Student: The target is PHIKZ041.3, with this sequence: MNSLAYKTTVVFGKTYRVTGNKAFISILDSRGNICFELNIVEKKACQPCNNFRRYCSGIGIAPGDLIKKILNSIN

The starting antibody Fv is: VH: EVQLQESGPGLVKPSETLSLTCTVSGFSLTSYAVSWVRQPPGKGLEWLGVMYDNGDTDYNSVFKSRLTISKDNSKNQVSLKLSSVTAADTAVYYCARVVIVDKSLDYWGQGTLVTVSS VL: DIVLTQSPDSLAVSLGERATINCRASESVEDGRLTWLHWFQQKPGQPPKLLIYRGSTRASGIPDRFSGSGSRTDFTLTISSLQAEDVAVYYCHQFYNNTQTFGGGTKVEIK

A model of the two together, with the target as the first chain:
Amino acid sequence: MNSLAYKTTVVFGKTYRVTGNKAFISILDSRGNICFELNIVEKKACQPCNNFRRYCSGIGIAPGDLIKKILNSIN
Amino acid sequence: EVQLQESGPGLVKPSETLSLTCTVSGFSLTSYAVSWVRQPPGKGLEWLGVMYDNGDTDYNSVFKSRLTISKDNSKNQVSLKLSSVTAADTAVYYCARVVIVDKSLDYWGQGTLVTVSS
Amino acid sequence: DIVLTQSPDSLAVSLGERATINCRASESVEDGRLTWLHWFQQKPGQPPKLLIYRGSTRASGIPDRFSGSGSRTDFTLTISSLQAEDVAVYYCHQFYNNTQTFGGGTKVEIK
């Protein structure tokens, strides 16, 4: 009830949770760690975290492309 | 109604393995993580490890060499094994539900006292 | 590992007065805009009870007199008007990244 509102998706066999409010959107990995955050009010994105970038490099996808795929899968 | 209940032997001999089971109801182990936390008598809370919904685990580095957490989703059970126990392992042992997106421990079991004694 | 230092170790507060408990983390417990710092209440013979999570959000059923504030490394739990049932030990807890730690606890008593 008091938890963050979120939507769950699976992309390339990995679970992500997308959460946020009017001020921001965050993509969380299966452990709840942040992959990426977008400040909605300022329209600023934070850099993807190092672990997420390393994962993307290991599977041959740009972090921005995976982020887009994750966000598109919950719409 | 969310519930967690710890069970296992109350007395364990030194050098043996402490085995506990957390039985859950009112939620699925495929949707929530479960943390194990202990409290020696008269002392503070000490995190042991966490079992995630997908089966991954993380352990407190102090205990990692002696600690195994496992689960059976169909039985609604999370198990804790701590090997080579000493008197320092005497504590009340708790399991707690983790809301993964909040990383919060929102429901706790009542705890079970384990005494390590000859 | 992130060390959480609570202060004071104990405090005595008159009924109806404000109690303030501090928690300092050895490193930031924030991940983007998200804060992984929580507060628990524990009464004798009972398990811990979640009071505040993510720095400032009250858990379900927690009275308005409990509030959390702070950011990065410095956090505060405030009980605005202490009640008799608030006599307990209070712990801060962090779950930054993949590890968890607890503060040493603060015992709150009625003066």

Where do they meet?

Tutor: All structures and binding effects here come from predicted complexes, not from measurement. Numbering is sequential along each chain; H: marks the heavy chain, L: the light, and target residues have no prefix.

In CDR-H2, H:Asp53 forms a salt bridge with Arg17, while H:Asp56 and H:Asp58 pair with Arg31. CDR-H3 spans Ser3, Tyr6, Leu28 and the loop from Arg31 to Asn33. CDR-L1 meets Phe24, Ile34 and Glu37, and CDR-L2 lies against the target's N-terminus.

Student: What does L:Tyr53Trp do?

Tutor: Predicted affinity is essentially unchanged, so the parent sequence stays. This CDR-L2 tyrosine hydrogen-bonds to the backbone of Asn2 and Ser3. Tryptophan loses those bonds but rests against Met1 and Asn2, perhaps an even trade.

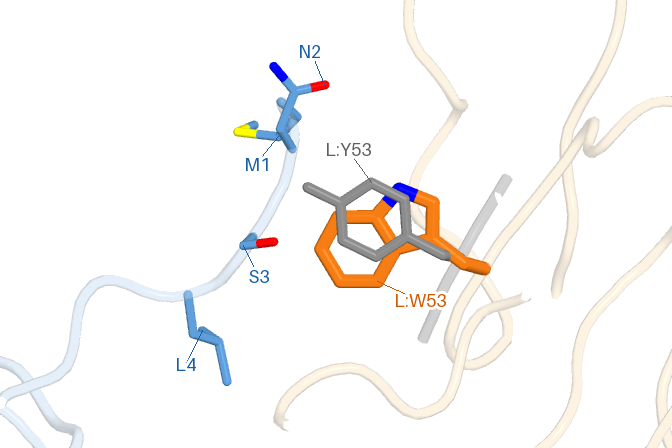
L:Tyr53Trp beside Met1 to Leu4, with the old side chain gray, the new one orange and target residues blue. Here and below, any dashes link polar atoms that lie close in one sampled model; the description keeps to bonds found in a majority of the models.

Student: What about H:Lys103Phe, L:Tyr53Thr and L:Ala59Gly together?

Tutor: That mutant is a far poorer predicted binder and cannot be placed reliably. It removes the CDR-H3 lysine that bonds to Asn33 and the ring covering Asn2 and Ser3; the framework alanine only grazes Asn2. No single mutation can be blamed.

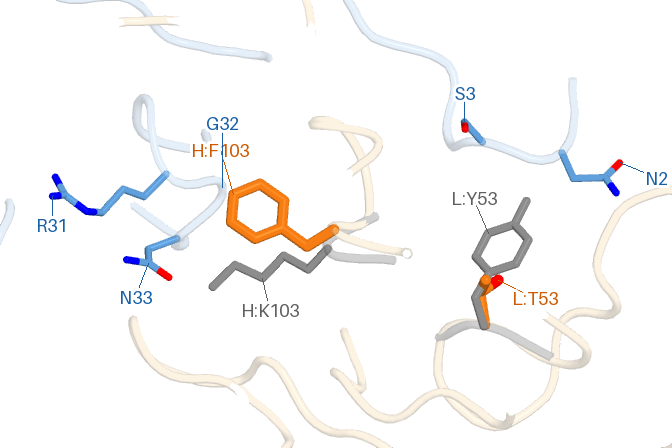
H:Lys103Phe and L:Tyr53Thr overlaid on the parent pose, near Asn2, Ser3 and Asn33.

Student: And L:Arg33Ser, L:Tyr53Trp and L:Ala59Pro?

Tutor: The modelled interface improves, and this becomes the parent sequence. In CDR-L1, serine keeps arginine's Phe24 contact and backbone bond to Glu37, and adds a side-chain hydrogen bond to Glu37. Tryptophan covers Asn2 and Ser3, proline hardly reaches Asn2, and L:Arg54 and L:Ser60 gain bonds to Asn2. Tryptophan alone is neutral, so the gain probably needs at least one of its companions.

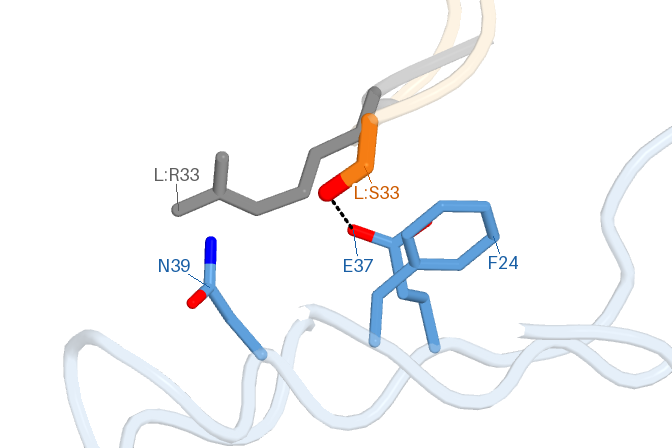
L:Arg33Ser beside Phe24, Glu37 and Asn39.

Student: How does L:Asn98Asp fare?

Tutor: Predicted affinity decreases. Either residue at this CDR-L3 position hydrogen-bonds to Asn33, so the local contact does not explain it. Elsewhere, the new bonds to Asn2 disappear, despite added packing against Met1 and Arg31.

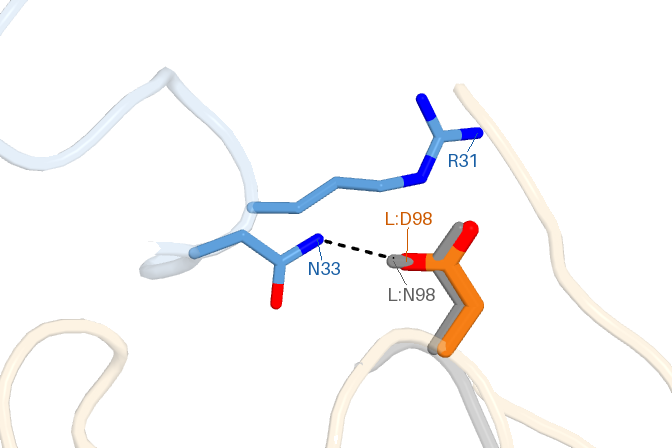
L:Asn98Asp near Arg31 and Asn33.

Student: What happens with L:Asp31Phe and L:Ser33Asn?

Tutor: They give a better predicted binder, and both are carried forward. In CDR-L1, phenylalanine keeps aspartate's Ile34 contact and extends to Cys46, while asparagine preserves serine's contacts with Phe24 and Glu37. A ring plausibly suits that nonpolar patch better than a charge, though neither mutation is tested alone.

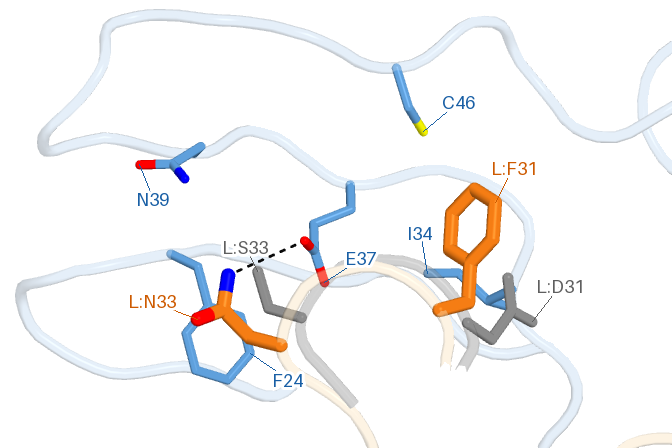
L:Asp31Phe and L:Ser33Asn among Phe24, Ile34, Glu37 and Cys46.

Student: And H:Lys103Tyr?

Tutor: Predicted affinity decreases sharply, and no dependable pose emerges. Lysine lies along Gly32 and hydrogen-bonds to Asn33; a rigid, bulky ring may be unable to follow that loop.

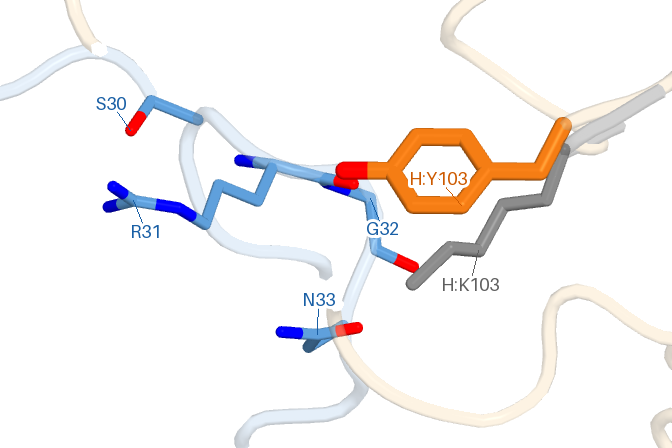
H:Lys103Tyr superimposed on the parent pose, beside Ser30 to Asn33.

Student: What does L:Gly32Asn do?

Tutor: The modelled interface deteriorates greatly. Asparagine presses against Glu37, which glycine only brushes, but L:Phe31 loses Cys46 and L:Arg54 loses its bond to Asn2. Glycine may permit a CDR-L1 shape that positions its neighbours.

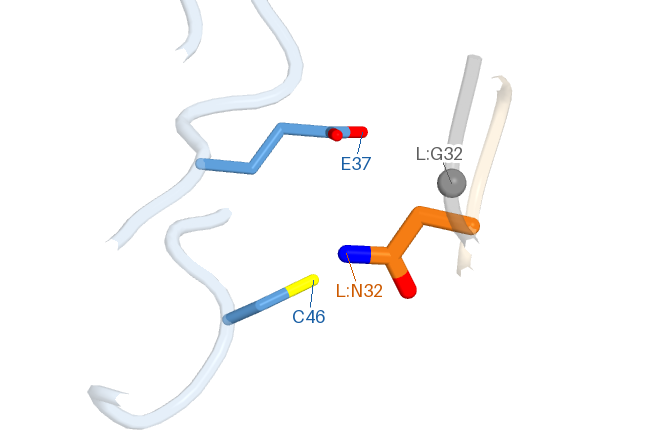
L:Gly32Asn with Glu37 and Cys46.

Student: How about H:Val101Pro?

Tutor: It is a poorer predicted binder. This CDR-H3 valine nestles against Tyr6, Arg17 and Leu28. Proline trades Leu28 for Leu4, and either that shift or its constrained backbone could be responsible.

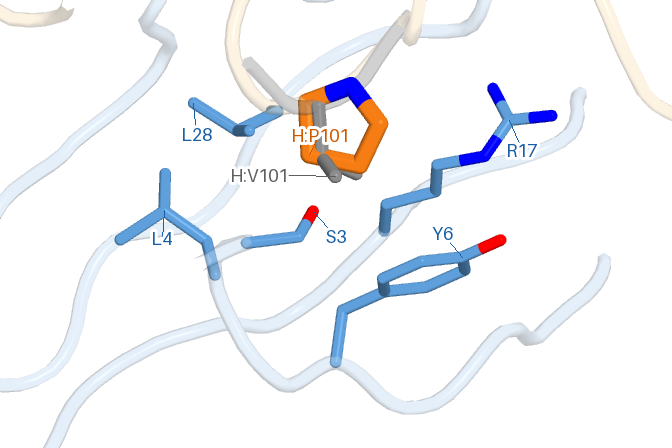
H:Val101Pro among Leu4, Tyr6, Arg17 and Leu28.

Student: And H:Asp56Tyr?

Tutor: Predicted affinity holds about steady, and the mutation is not kept. Tyrosine still lies against Arg31 but gives up the salt bridge, which may be dispensable with H:Asp58 nearby.

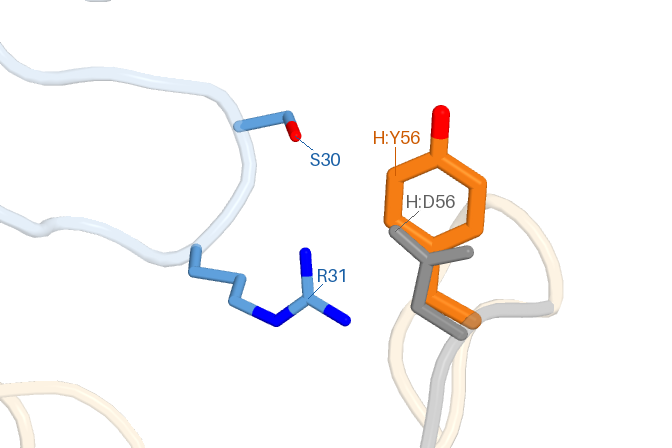
H:Asp56Tyr beside Ser30 and Arg31.

Student: What of H:Asp102Thr, L:Phe31Glu and L:Leu34Tyr?

Tutor: Together they make a much poorer predicted binder. In CDR-H3, threonine touches Leu4 but lacks aspartate's hydrogen bonds to Ser3 and the Leu4 backbone. Glutamate keeps Ile34 and loses Cys46. Tyrosine leaves leucine's partner Phe24 to bond with Ser26 and touch Ile34 and Glu37. The losses apparently outweigh the gains, but their shares are unknown.

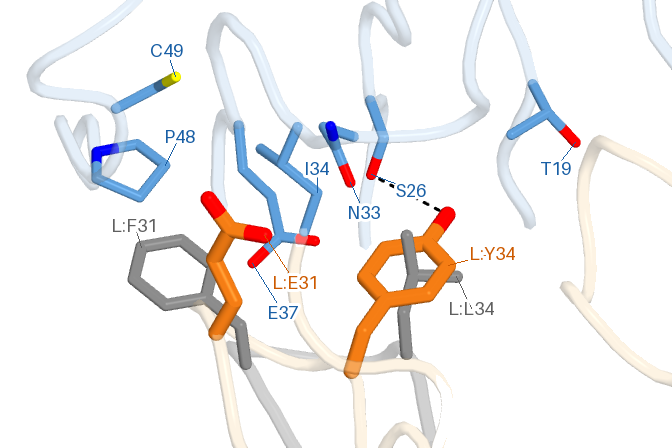
L:Leu34Tyr and L:Phe31Glu near Ser26, Ile34, Glu37 and Cys49.

Student: And H:Ile100Tyr with H:Asp102Ser?

Tutor: Predicted affinity decreases steeply, leaving no trustworthy pose from which to read new contacts. Disturbing isoleucine's fit against Arg17 and Arg31, aspartate's bonds to Ser3 and Leu4, or both could account for it.

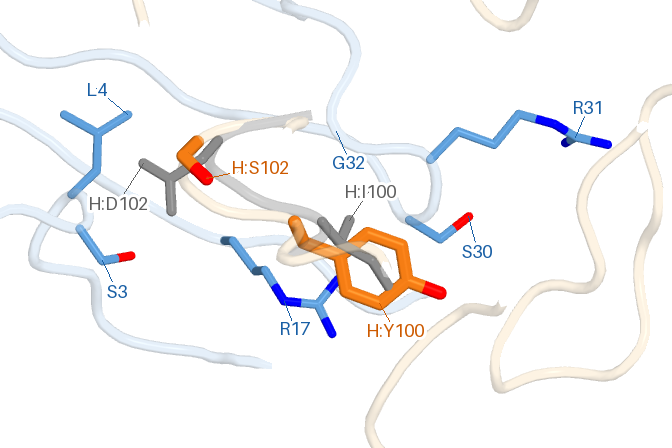
H:Ile100Tyr and H:Asp102Ser overlaid on the parent pose, near Ser3, Leu4, Arg17 and Arg31.

Student: What happens with H:Thr57Asp, H:Lys103Asn and L:Ser60Gly?

Tutor: The mutant is a far poorer predicted binder, and its placement is uncertain. The CDR-H2 threonine only skims Arg31, as the framework serine does Met1 and Asn2. Losing lysine's reach to Asn33 is the likeliest cause, though it is not isolated here.

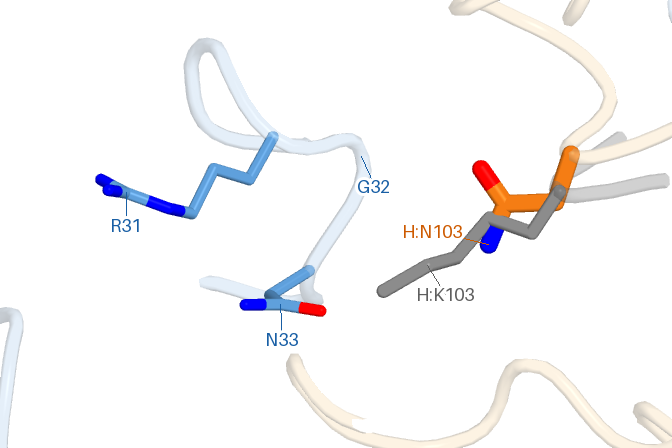
H:Lys103Asn superimposed on the parent pose, beside Arg31, Gly32 and Asn33.

Student: How does H:Asp56Gln fare?

Tutor: The modelled interface is about as good as before, so the parent sequence stands. Glutamine stays against Arg31 and swaps the salt bridge for a hydrogen bond, again suggesting that this charge is optional.

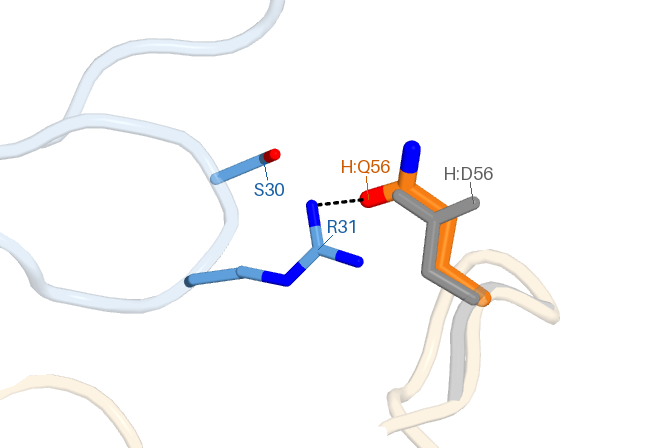
H:Asp56Gln beside Ser30 and Arg31.

Student: And L:Trp36Arg?

Tutor: Predicted affinity increases, making this the parent sequence. The framework tryptophan leans on Ile34, whereas arginine hydrogen-bonds to the Gly32 backbone. L:Leu34 takes over the Ile34 contact, and L:Ser60 bonds to the Met1 backbone. A long, flexible donor seems well suited to reaching a loop carbonyl.

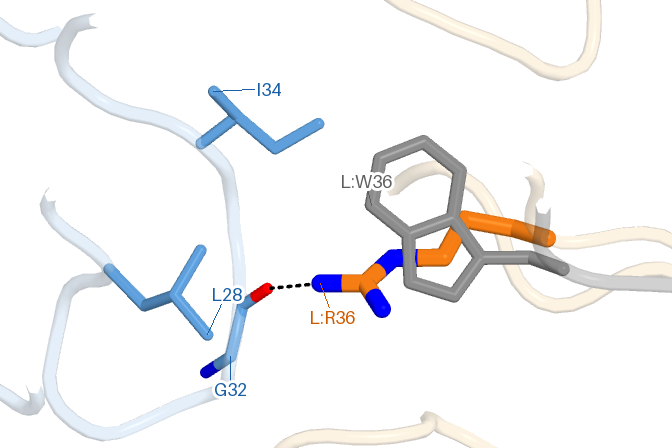
L:Trp36Arg near Leu28, Gly32 and Ile34.

Student: What does L:Ser60Met do?

Tutor: It leaves predicted affinity much the same and is not adopted. Methionine only grazes Met1 and Asn2, so serine's bond to Met1 probably contributes little.

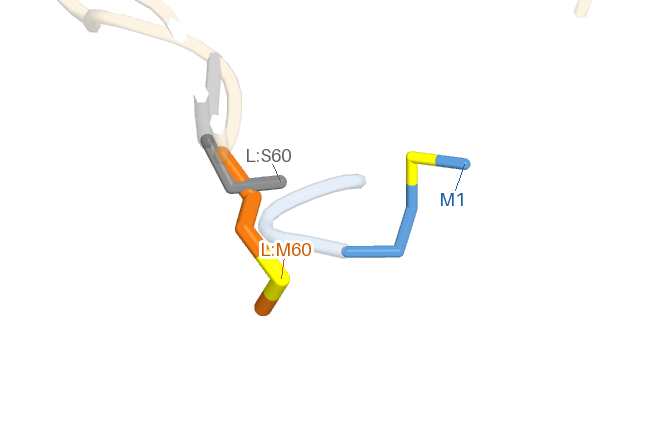
L:Ser60Met beside Met1.

Student: What about H:Val99Tyr, H:Val101Thr and L:Arg36His?

Tutor: The modelled interface deteriorates severely. In CDR-H3, where H:Val99 scarcely meets Ser3, tyrosine contacts Ser3 and Tyr6. Both it and threonine bond to the Leu4 backbone, but threonine loses packing against Leu4 and Arg17, and the shorter histidine loses the Gly32 bond. The new bonds apparently cannot compensate, though no mutation is isolated.

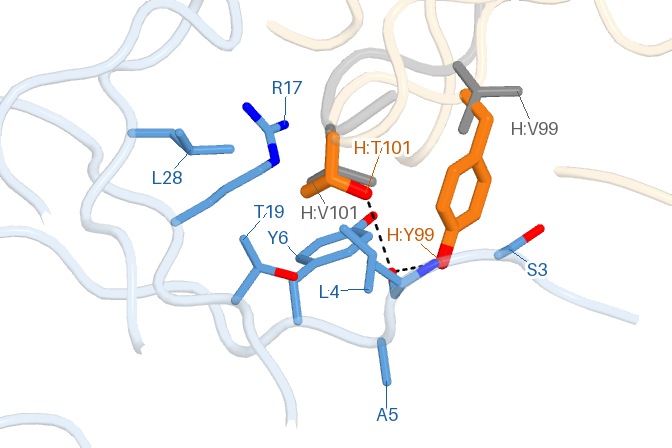
H:Val99Tyr and H:Val101Thr among Ser3, Leu4, Tyr6, Arg17 and Leu28.

Student: Which design is best overall?

Tutor: The one carrying L:Asp31Phe, L:Arg33Asn, L:Trp36Arg, L:Tyr53Trp and L:Ala59Pro, with the heavy chain unchanged. It is a far better predicted binder than the start, and its interface is modelled with confidence.

Its sequence is: VH: EVQLQESGPGLVKPSETLSLTCTVSGFSLTSYAVSWVRQPPGKGLEWLGVMYDNGDTDYNSVFKSRLTISKDNSKNQVSLKLSSVTAADTAVYYCARVVIVDKSLDYWGQGTLVTVSS VL: DIVLTQSPDSLAVSLGERATINCRASESVEFGNLTRLHWFQQKPGQPPKLLIWRGSTRPSGIPDRFSGSGSRTDFTLTISSLQAEDVAVYYCHQFYNNTQTFGGGTKVEIK

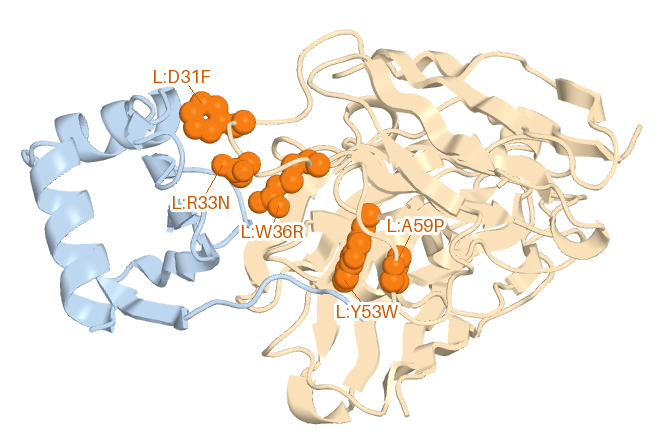
The whole complex, with the target pale blue, the binder pale orange and side chains that differ from the start as orange spheres.

Student: So what does this target want from a binder?

Tutor: The predictions favor preserving CDR-H3: nonpolar H:Ile100 against Arg17 and Arg31, H:Val101 against Tyr6 and Leu28, H:Asp102 bonding to Ser3 and Leu4, and slender H:Lys103 reaching Asn33. The evidence is clearest for H:Val101 and H:Lys103, each mutated alone. Acidic CDR-H2 residues face the target's arginines, although H:Asp56 tolerates neutral replacements.

In the light chain, they favor a long donor at L:36 for the Gly32 backbone and, judging from combined mutations, a nonpolar ring at L:31 over Ile34 and Cys46 and a small polar residue at L:33 for Glu37. Tyrosine or tryptophan serves at L:53. They disfavor a ring at H:103, proline at H:101, aspartate at L:98 and asparagine in place of L:Gly32.